# Fitting a helical minibinder to GrpE

A binder for this site on *Streptomyces* GrpE has to reconcile two kinds of chemistry. The target's helices present leucine, valine and isoleucine side chains, which can be buried against a nonpolar partner, interspersed with charged and polar groups, which need either hydrogen-bonding partners or continued access to water.

The target sequence is: MTGSGPQGAELERLRRLVEERTADLQRVKAEYDNYRKRVRRDRLAVREIAVANVVRTLLPALDAVDRACANEPPTPGLREIADSLREQLGSLGLTSFGEVGDPFDPACHDALAHHVSPDRDSLVCSAVLRPGYRLGDHLVRPAHVEVTGPAPPARSPQERDRGVHAPAPADRPPLPAARS

The starting design, a minibinder of 68 residues, is: SRREEYRRMFEELAELIDEAIETGSEEDARRAGELLNEIPAEAFADPELKALSAEQLRRFIALLKSMR

Here is the predicted structure of the unmutated complex.
């Protein structure tokens, strides 16, 4: 109930002011809490990028281990090291991708050759020259693949002016194998 | 010997990992990763260096986990 007279009007005004300042403080606190959550999330994202950058420097060593295992049956020592390394990197969230038979996805595959096959209606990875890696959801590097599928659409005259950045034709020789 | 050269590379890697742990910097961790990449696969497969190489790999991964 509102008070009557000047003192009742003043008390009502002060009470309303207190309520308004209290709501203002609650709003500011909510905004600050949301800001703090955003800053923490951004810092975590920066840390993930830093880890991914360091992991990227390691990928050539992983490739070298993979090549050694593929050329000859791995010795028990080499297999143990390879398994340990993959397990430890897997615990960081590192996963590989890029297998023969995968649908081609230009967001994560780099096609180095395109083989035409009338038997297919879409591009598939028909050879994997090097795997791609993700750290969690972050793409660390794309897979290098050869694709097989239908012939590319014919170029229009307008598209000719922008150039074509497609991979080299499928007649490129395969990567060098180990030779004696 | 080639094995002693590889042993020195793993020992240098250990020092770079120590430094990266102390500073906590991405740059120091990247230097450790670059040296790790320069070590030939032959060195990792050497049975006389297995304990040393396995330890440095474990330490490097632990370093990366600490950066997260």
């Amino acid at each position: 109930m509102t008070g009557s007279g000047p003192q009742g009007a003043e008390l009502e005004r002060l009470r309303r002011l207190v309520e308004e300042r209290t709501a203002d403080l609650q709003r500011v606190k909510a905004e600050y809490d949301n800001y703090r959550k955003r800053v923490r999330r951004d810092r975590l994202a920066v840390r993930e990028i830093a880890v991914a950058n360091v992991v990227r420097t390691l990928l050539p060593a992983l490739d070298a281990v993979d090549r050694a295992c593929a050329n000859e049956p791995p010795t028990p020592g080499l297999r143990e090291i390879a398994d340990s390394l993959r397990e430890q990197l897997g615990s960081l969230g590192l996963t590989s991708f890029g297998e023969v038979g995968d649908p081609f996805d230009p967001a994560c595959h780099d096609a180095l050759a395109h083989h035409v096959s009338p038997d297919r209606d879409s591009l598939v990875c028909s050879a994997v020259l090097r795997p791609g890696y993700r750290l969690g959801d972050h793409l660390v590097r794309p897979a290098h693949v050869e694709v097989t599928g239908p012939a590319p659409p014919a170029r229009s005259p307008q598209e000719r002016d922008r150039g074509v950045h497609a991979p080299a034709p499928a007649d490129r020789p395969p990567l060098p194998a180990a030779r004696s | 010997s080639r094995r002693e050269e590889y042993r020195r590379m793993f020992e240098e890697l250990a020092e770079l990992i120590d430094e990266a742990i102390e500073t906590g910097s991405e740059e120091d961790a990247r230097r450790a990763g670059e040296l790790l990449n320069e070590i030939p696969a032959e060195a990792f497969a050497d049975p006389e260096l297995k304990a040393l190489s396995a330890e440095q790999l474990r330490r490097f991964i632990a370093l990366l986990k600490s950066m997260r």

Every structure and binding outcome described here comes from computation, not experiment. In each round, a script makes one or more substitutions in the running best, and the variant replaces that design only if it is predicted to bind better.

## Round 1: A45L/F60S

Binder A45, in helix 3, rests on target L78, while binder F60, in helix 4, covers target V54 and L58. The binder is changed by A45L/F60S, and what follows for predicted binding is impairment. The variant cannot be placed reliably on the target. Serine may leave nonpolar surface uncovered, or leucine may crowd its neighbours, but their effects cannot be separated.

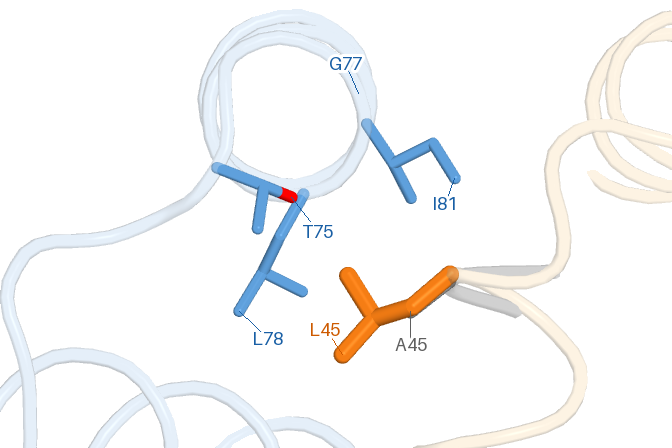
A45L is shown with the variant laid onto the earlier design's pose, the old side chain in gray, the new one in orange and target T75, G77, L78 and I81 in blue. In every panel, a dashed line is a polar contact in that particular model; the discussion ignores those that don't recur across predictions.

## Round 2: I61L

Binder I61, in helix 4, sits against target Q88, L89 and L92. For binding to the target, I61L is predicted to be harmful. No dependable arrangement of the complex emerges. Since the two residues are isomers, the position of the branch probably matters here.

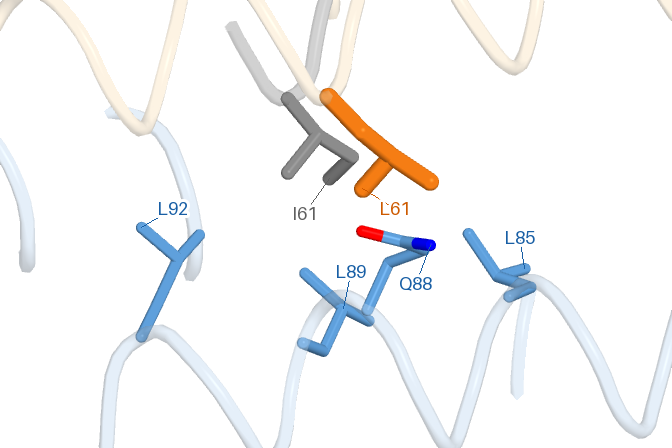
I61L is shown with target L85, Q88, L89 and L92.

## Round 3: R68I

The binder's terminal residue, R68, lies just beyond helix 4. It forms a salt bridge with target E48, touches V51 and L92, and hydrogen-bonds to the L92 backbone. The computed binding outcome for R68I, relative to the running best, is a loss. The variant's placement is uncertain, although one possibility is that isoleucine, which branches close to the backbone, has an awkward shape for this patch.

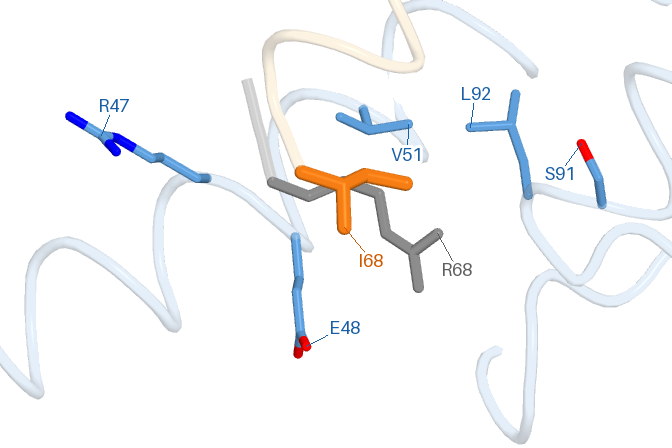
R68I appears beside target R47, E48, V51, S91 and L92.

## Round 4: E34I/R68F

Binder E34, in helix 2, leans on target T57, and binder R68 engages target E48, V51 and L92. Against the target, E34I/R68F makes for a worse predicted binder. The model leaves the new contacts unresolved. A rigid ring may fit poorly at the terminus, but the substitution at position 34 could equally be responsible.

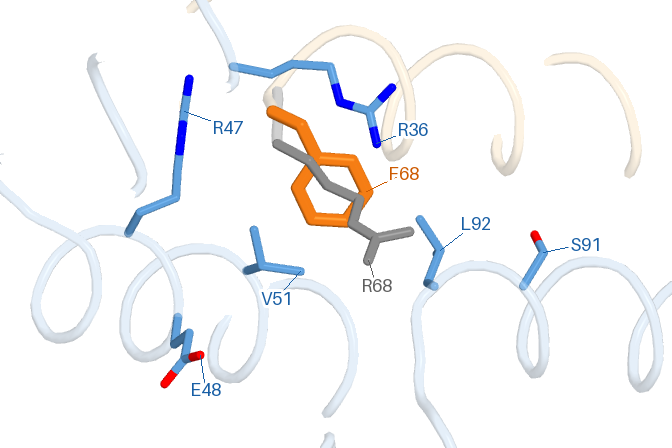
R68F is drawn with target R36, R47, E48, V51, S91 and L92.

## Round 5: F60Y

F60Y adds a hydroxyl to the binder ring that lies over target V54 and L58. On this prediction, the substitution would make binding weaker. The variant has no well-defined position on the target. A plausible reason is that this nonpolar patch offers a hydroxyl no partner, which would also fit the earlier variant containing serine.

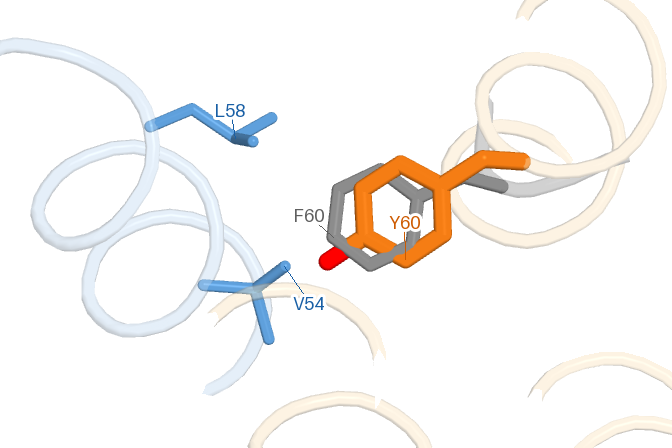
F60Y is shown with target V54 and L58.

## Round 6: A29I

The methyl group of binder A29, in helix 2, meets target V54. In this binder, A29I reduces modelled binding. No trustworthy bound structure results. Alanine may already fill the available space, so that a larger group pushes the helices apart.

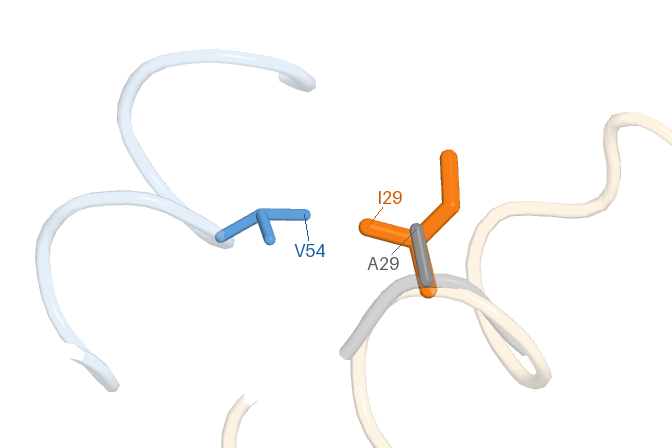
A29I, overlaid on the earlier design's pose, appears beside target V54.

## Round 7: R30F

Binder R30, also in helix 2, lies against target V54. When the binder is changed by R30F, the expected consequence is impaired binding. The ring's contacts cannot be established, but phenylalanine may be unable to imitate arginine, whose flexible stem can cover nonpolar surface while its tip stays hydrated.

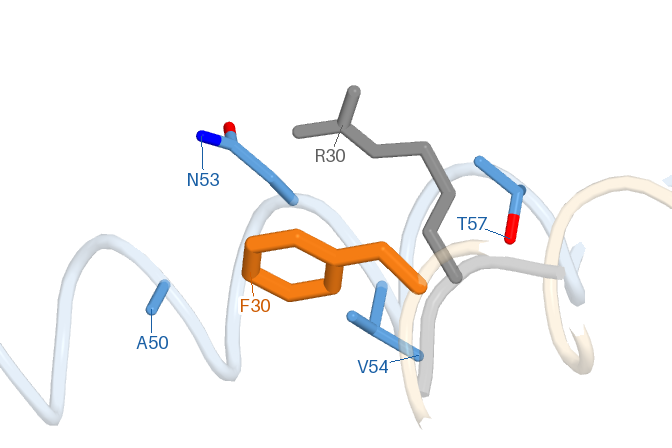
R30F is drawn with target A50, N53, V54 and T57.

## Round 8: N37D

Binder N37, in helix 2, touches target P60 and hydrogen-bonds to the backbone of target A61. For predicted binding, N37D is harmful. The geometry of the complex becomes doubtful. Aspartate has nearly the same shape as asparagine, so its charge, or its side chain's inability to donate a hydrogen bond, is the likely cause.

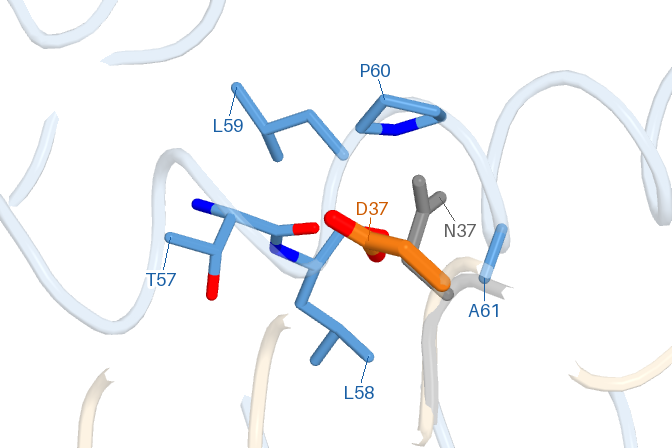
N37D, laid onto the earlier design's pose, is shown with target T57, L58, L59, P60 and A61.

## Round 9: E26R/N37R

In helix 2, binder E26 contacts target A50 and hydrogen-bonds to N53, while binder N37 engages target P60 and the A61 backbone. Compared with the running best, still the starting design, E26R/N37R is a predicted loss for binding. Neither arginine can be located with confidence. These long, positive side chains may disrupt the original hydrogen bonds, although neither can be blamed individually.

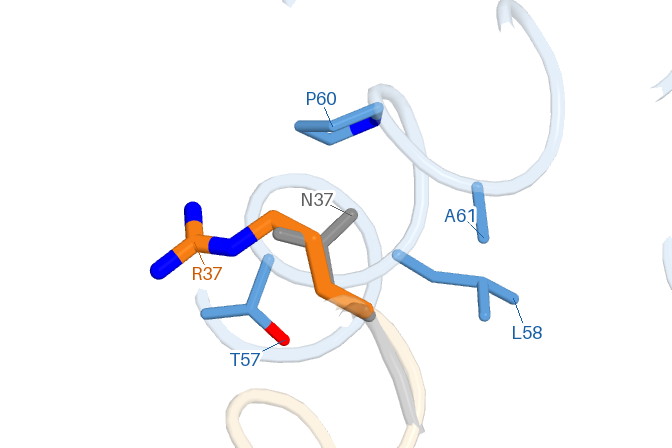
N37R, superimposed on the earlier design's pose, appears with target T57, L58, P60 and A61.

## Round 10: R58K/R68L

Binder R58, in helix 4, has no persistent contact with the target, whereas binder R68 pairs with target E48, touches V51 and L92, and bonds to the L92 backbone. Against the target, R58K/R68L makes for a better predicted binder, which becomes the running best.

Binder K58 only grazes target Q88. Binder L68 gives up arginine's salt bridge and its hydrogen bond to L92 but lies against target E48, V51 and L92; nearby, binder M67 loses contact with target A50. The salt bridge therefore appears dispensable. Leucine may fit where isoleucine and phenylalanine do not, although neither substitution is tested alone and the credit belongs to the pair.

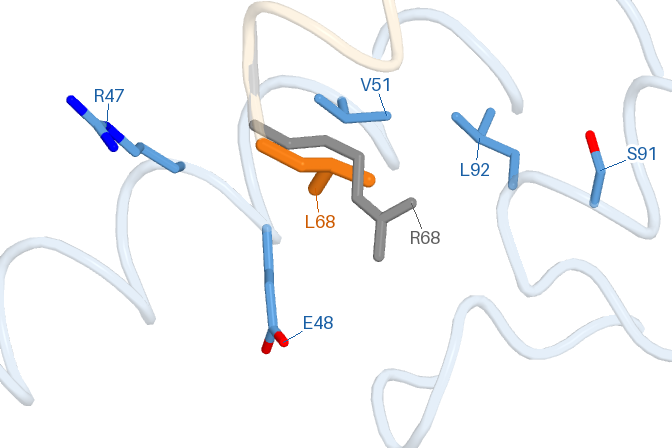
R68L is shown with target R47, E48, V51, S91 and L92.

## Round 11: L64V

Binder L64, in helix 4, spans target V54 and L92. On this prediction, L64V would make binding much weaker. The computation finds no convincing way to seat the variant. Valine is shorter and less favorable in a helix, so it may fail to bridge these target residues.

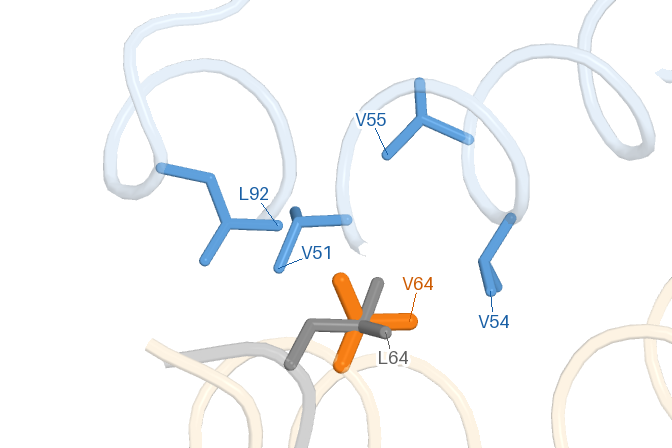
L64V is drawn with target V51, V54, V55 and L92.

## Round 12: L64F

L64F puts an aromatic ring in place of the same binder leucine, between target V54 and L92. In this binder, the substitution sharply reduces predicted binding. Again the bound arrangement is unresolved. With both smaller and larger nonpolar residues disfavored, the position seems to demand a close match in shape.

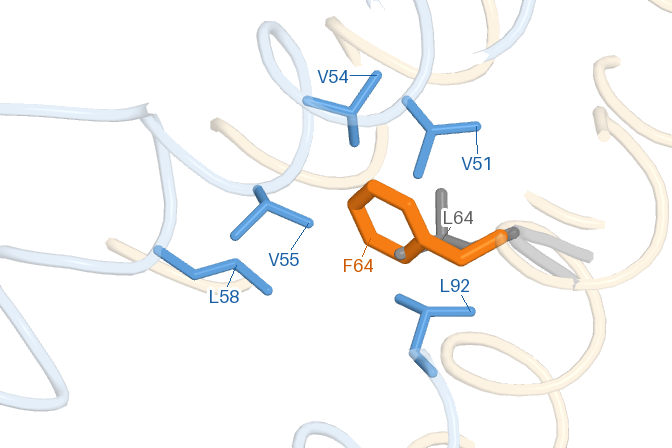
L64F, laid onto the earlier design's pose, appears with target V51, V54, V55, L58 and L92.

## Round 13: A41V

Binder A41, in helix 3, only just reaches target L78. The binder is changed by A41V, and what follows for computed binding is enhancement, so the substitution is carried forward. Valine now sits firmly against target L78. Its additional methyl groups probably close a gap and bury more nonpolar surface.

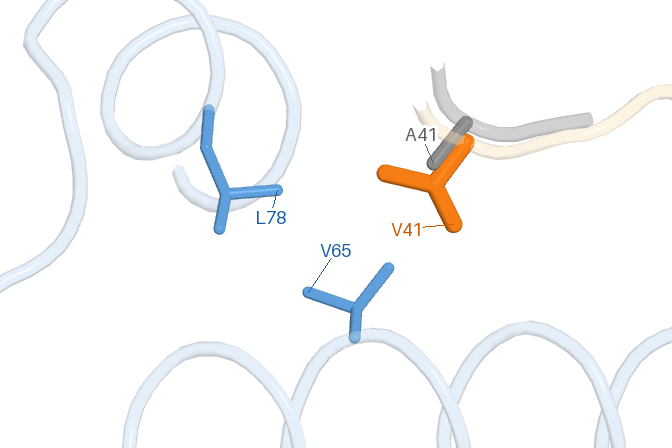
A41V is shown with target V65 and L78.

## Round 14: E26P

Binder E26 rests on target A50 and hydrogen-bonds to target N53. For binding to the target, E26P is predicted to be very harmful, and the running best stands. Proline keeps the A50 contact but loses the hydrogen bond. Along helix 2, binder A29 leaves target V54, and binder R30 leaves target T57, a contact it has in the running best; binder N37 now touches T57. The missing bond may thus be compounded by a shift of the helix around proline's constrained backbone.

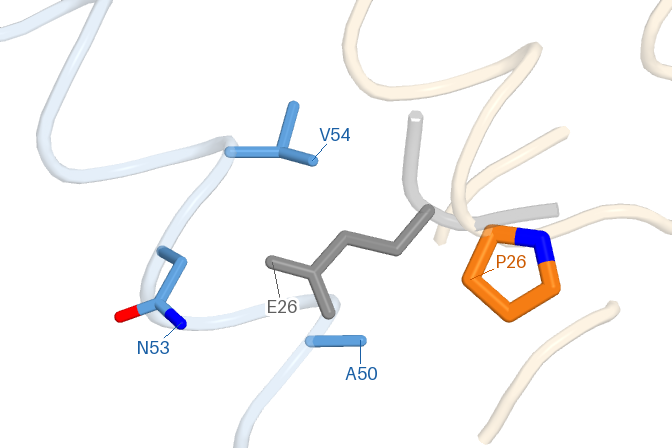
E26P is drawn with target A50, N53 and V54.

## Round 15: G33A

Binder G33, in helix 2, makes only glancing contact with target T57 and L58. With the running best as the point of comparison, the predicted binding outcome for G33A is a gain, and the substitution is kept. The new methyl group settles on target T57, although binder F60 loses contact with target L58. Alanine plausibly fills a small space while also stabilizing the helix relative to glycine.

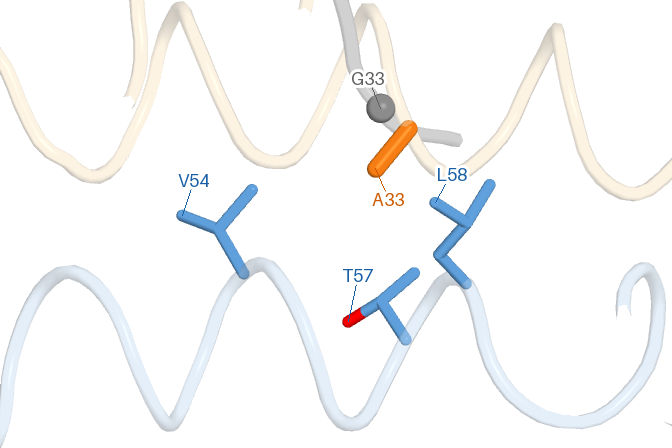
G33A is shown with target V54, T57 and L58.

## The resulting design: G33A/A41V/R58K/R68L

The best design overall, predicted to bind far better than the start, is: SRREEYRRMFEELAELIDEAIETGSEEDARRAAELLNEIPVEAFADPELKALSAEQLKRFIALLKSML

Its interface is modelled with confidence. In this complex, binder V41 reaches target A64 and V65 as well as L78, and binder L68 lies against target E48 and V51 while its backbone hydrogen-bonds to target R47.

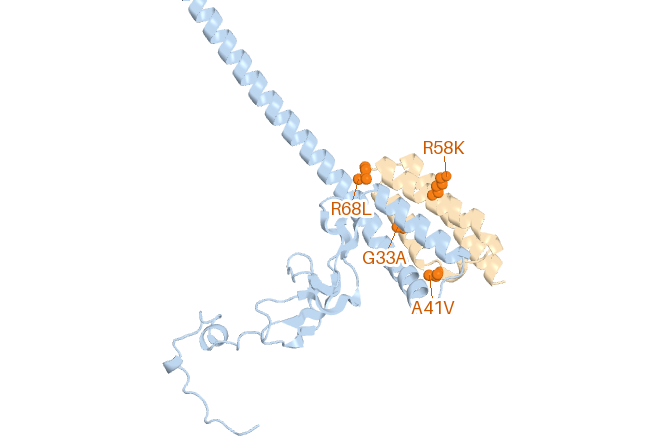
The whole final complex is shown with the target in pale blue, the binder in pale orange and the side chains that differ from the start as orange spheres.

## What this target wants from a binder

The predictions favor closely fitted nonpolar side chains on binder helix 4: F60 against target V54, I61 against Q88 and L89, and especially L64 between V54 and L92. They also favor valine at binder position 41, facing target L78, and alanines at 29 and 33, where helix 2 meets target V54 and T57. Leucine is favored at the binder's terminus, at least in combination with K58.

Polar contacts accompany this core. Binder E26 and N37 hydrogen-bond to target N53 and the A61 backbone, respectively, and every variant replacing either fares worse. Binder K50 forms a salt bridge with target E80, and binder K65 hydrogen-bonds to target S91. Neither is tested by substitution, nor are the nonpolar contacts of binder L36, F44 and M67.

The predictions disfavor resizing binder L64, moving the branch of I61, adding a hydroxyl at 60, placing bulky hydrophobic groups at 29 or 30, and introducing aspartate at 37 or proline at 26. They favor instead small nonpolar additions where the binder previously only brushes the target.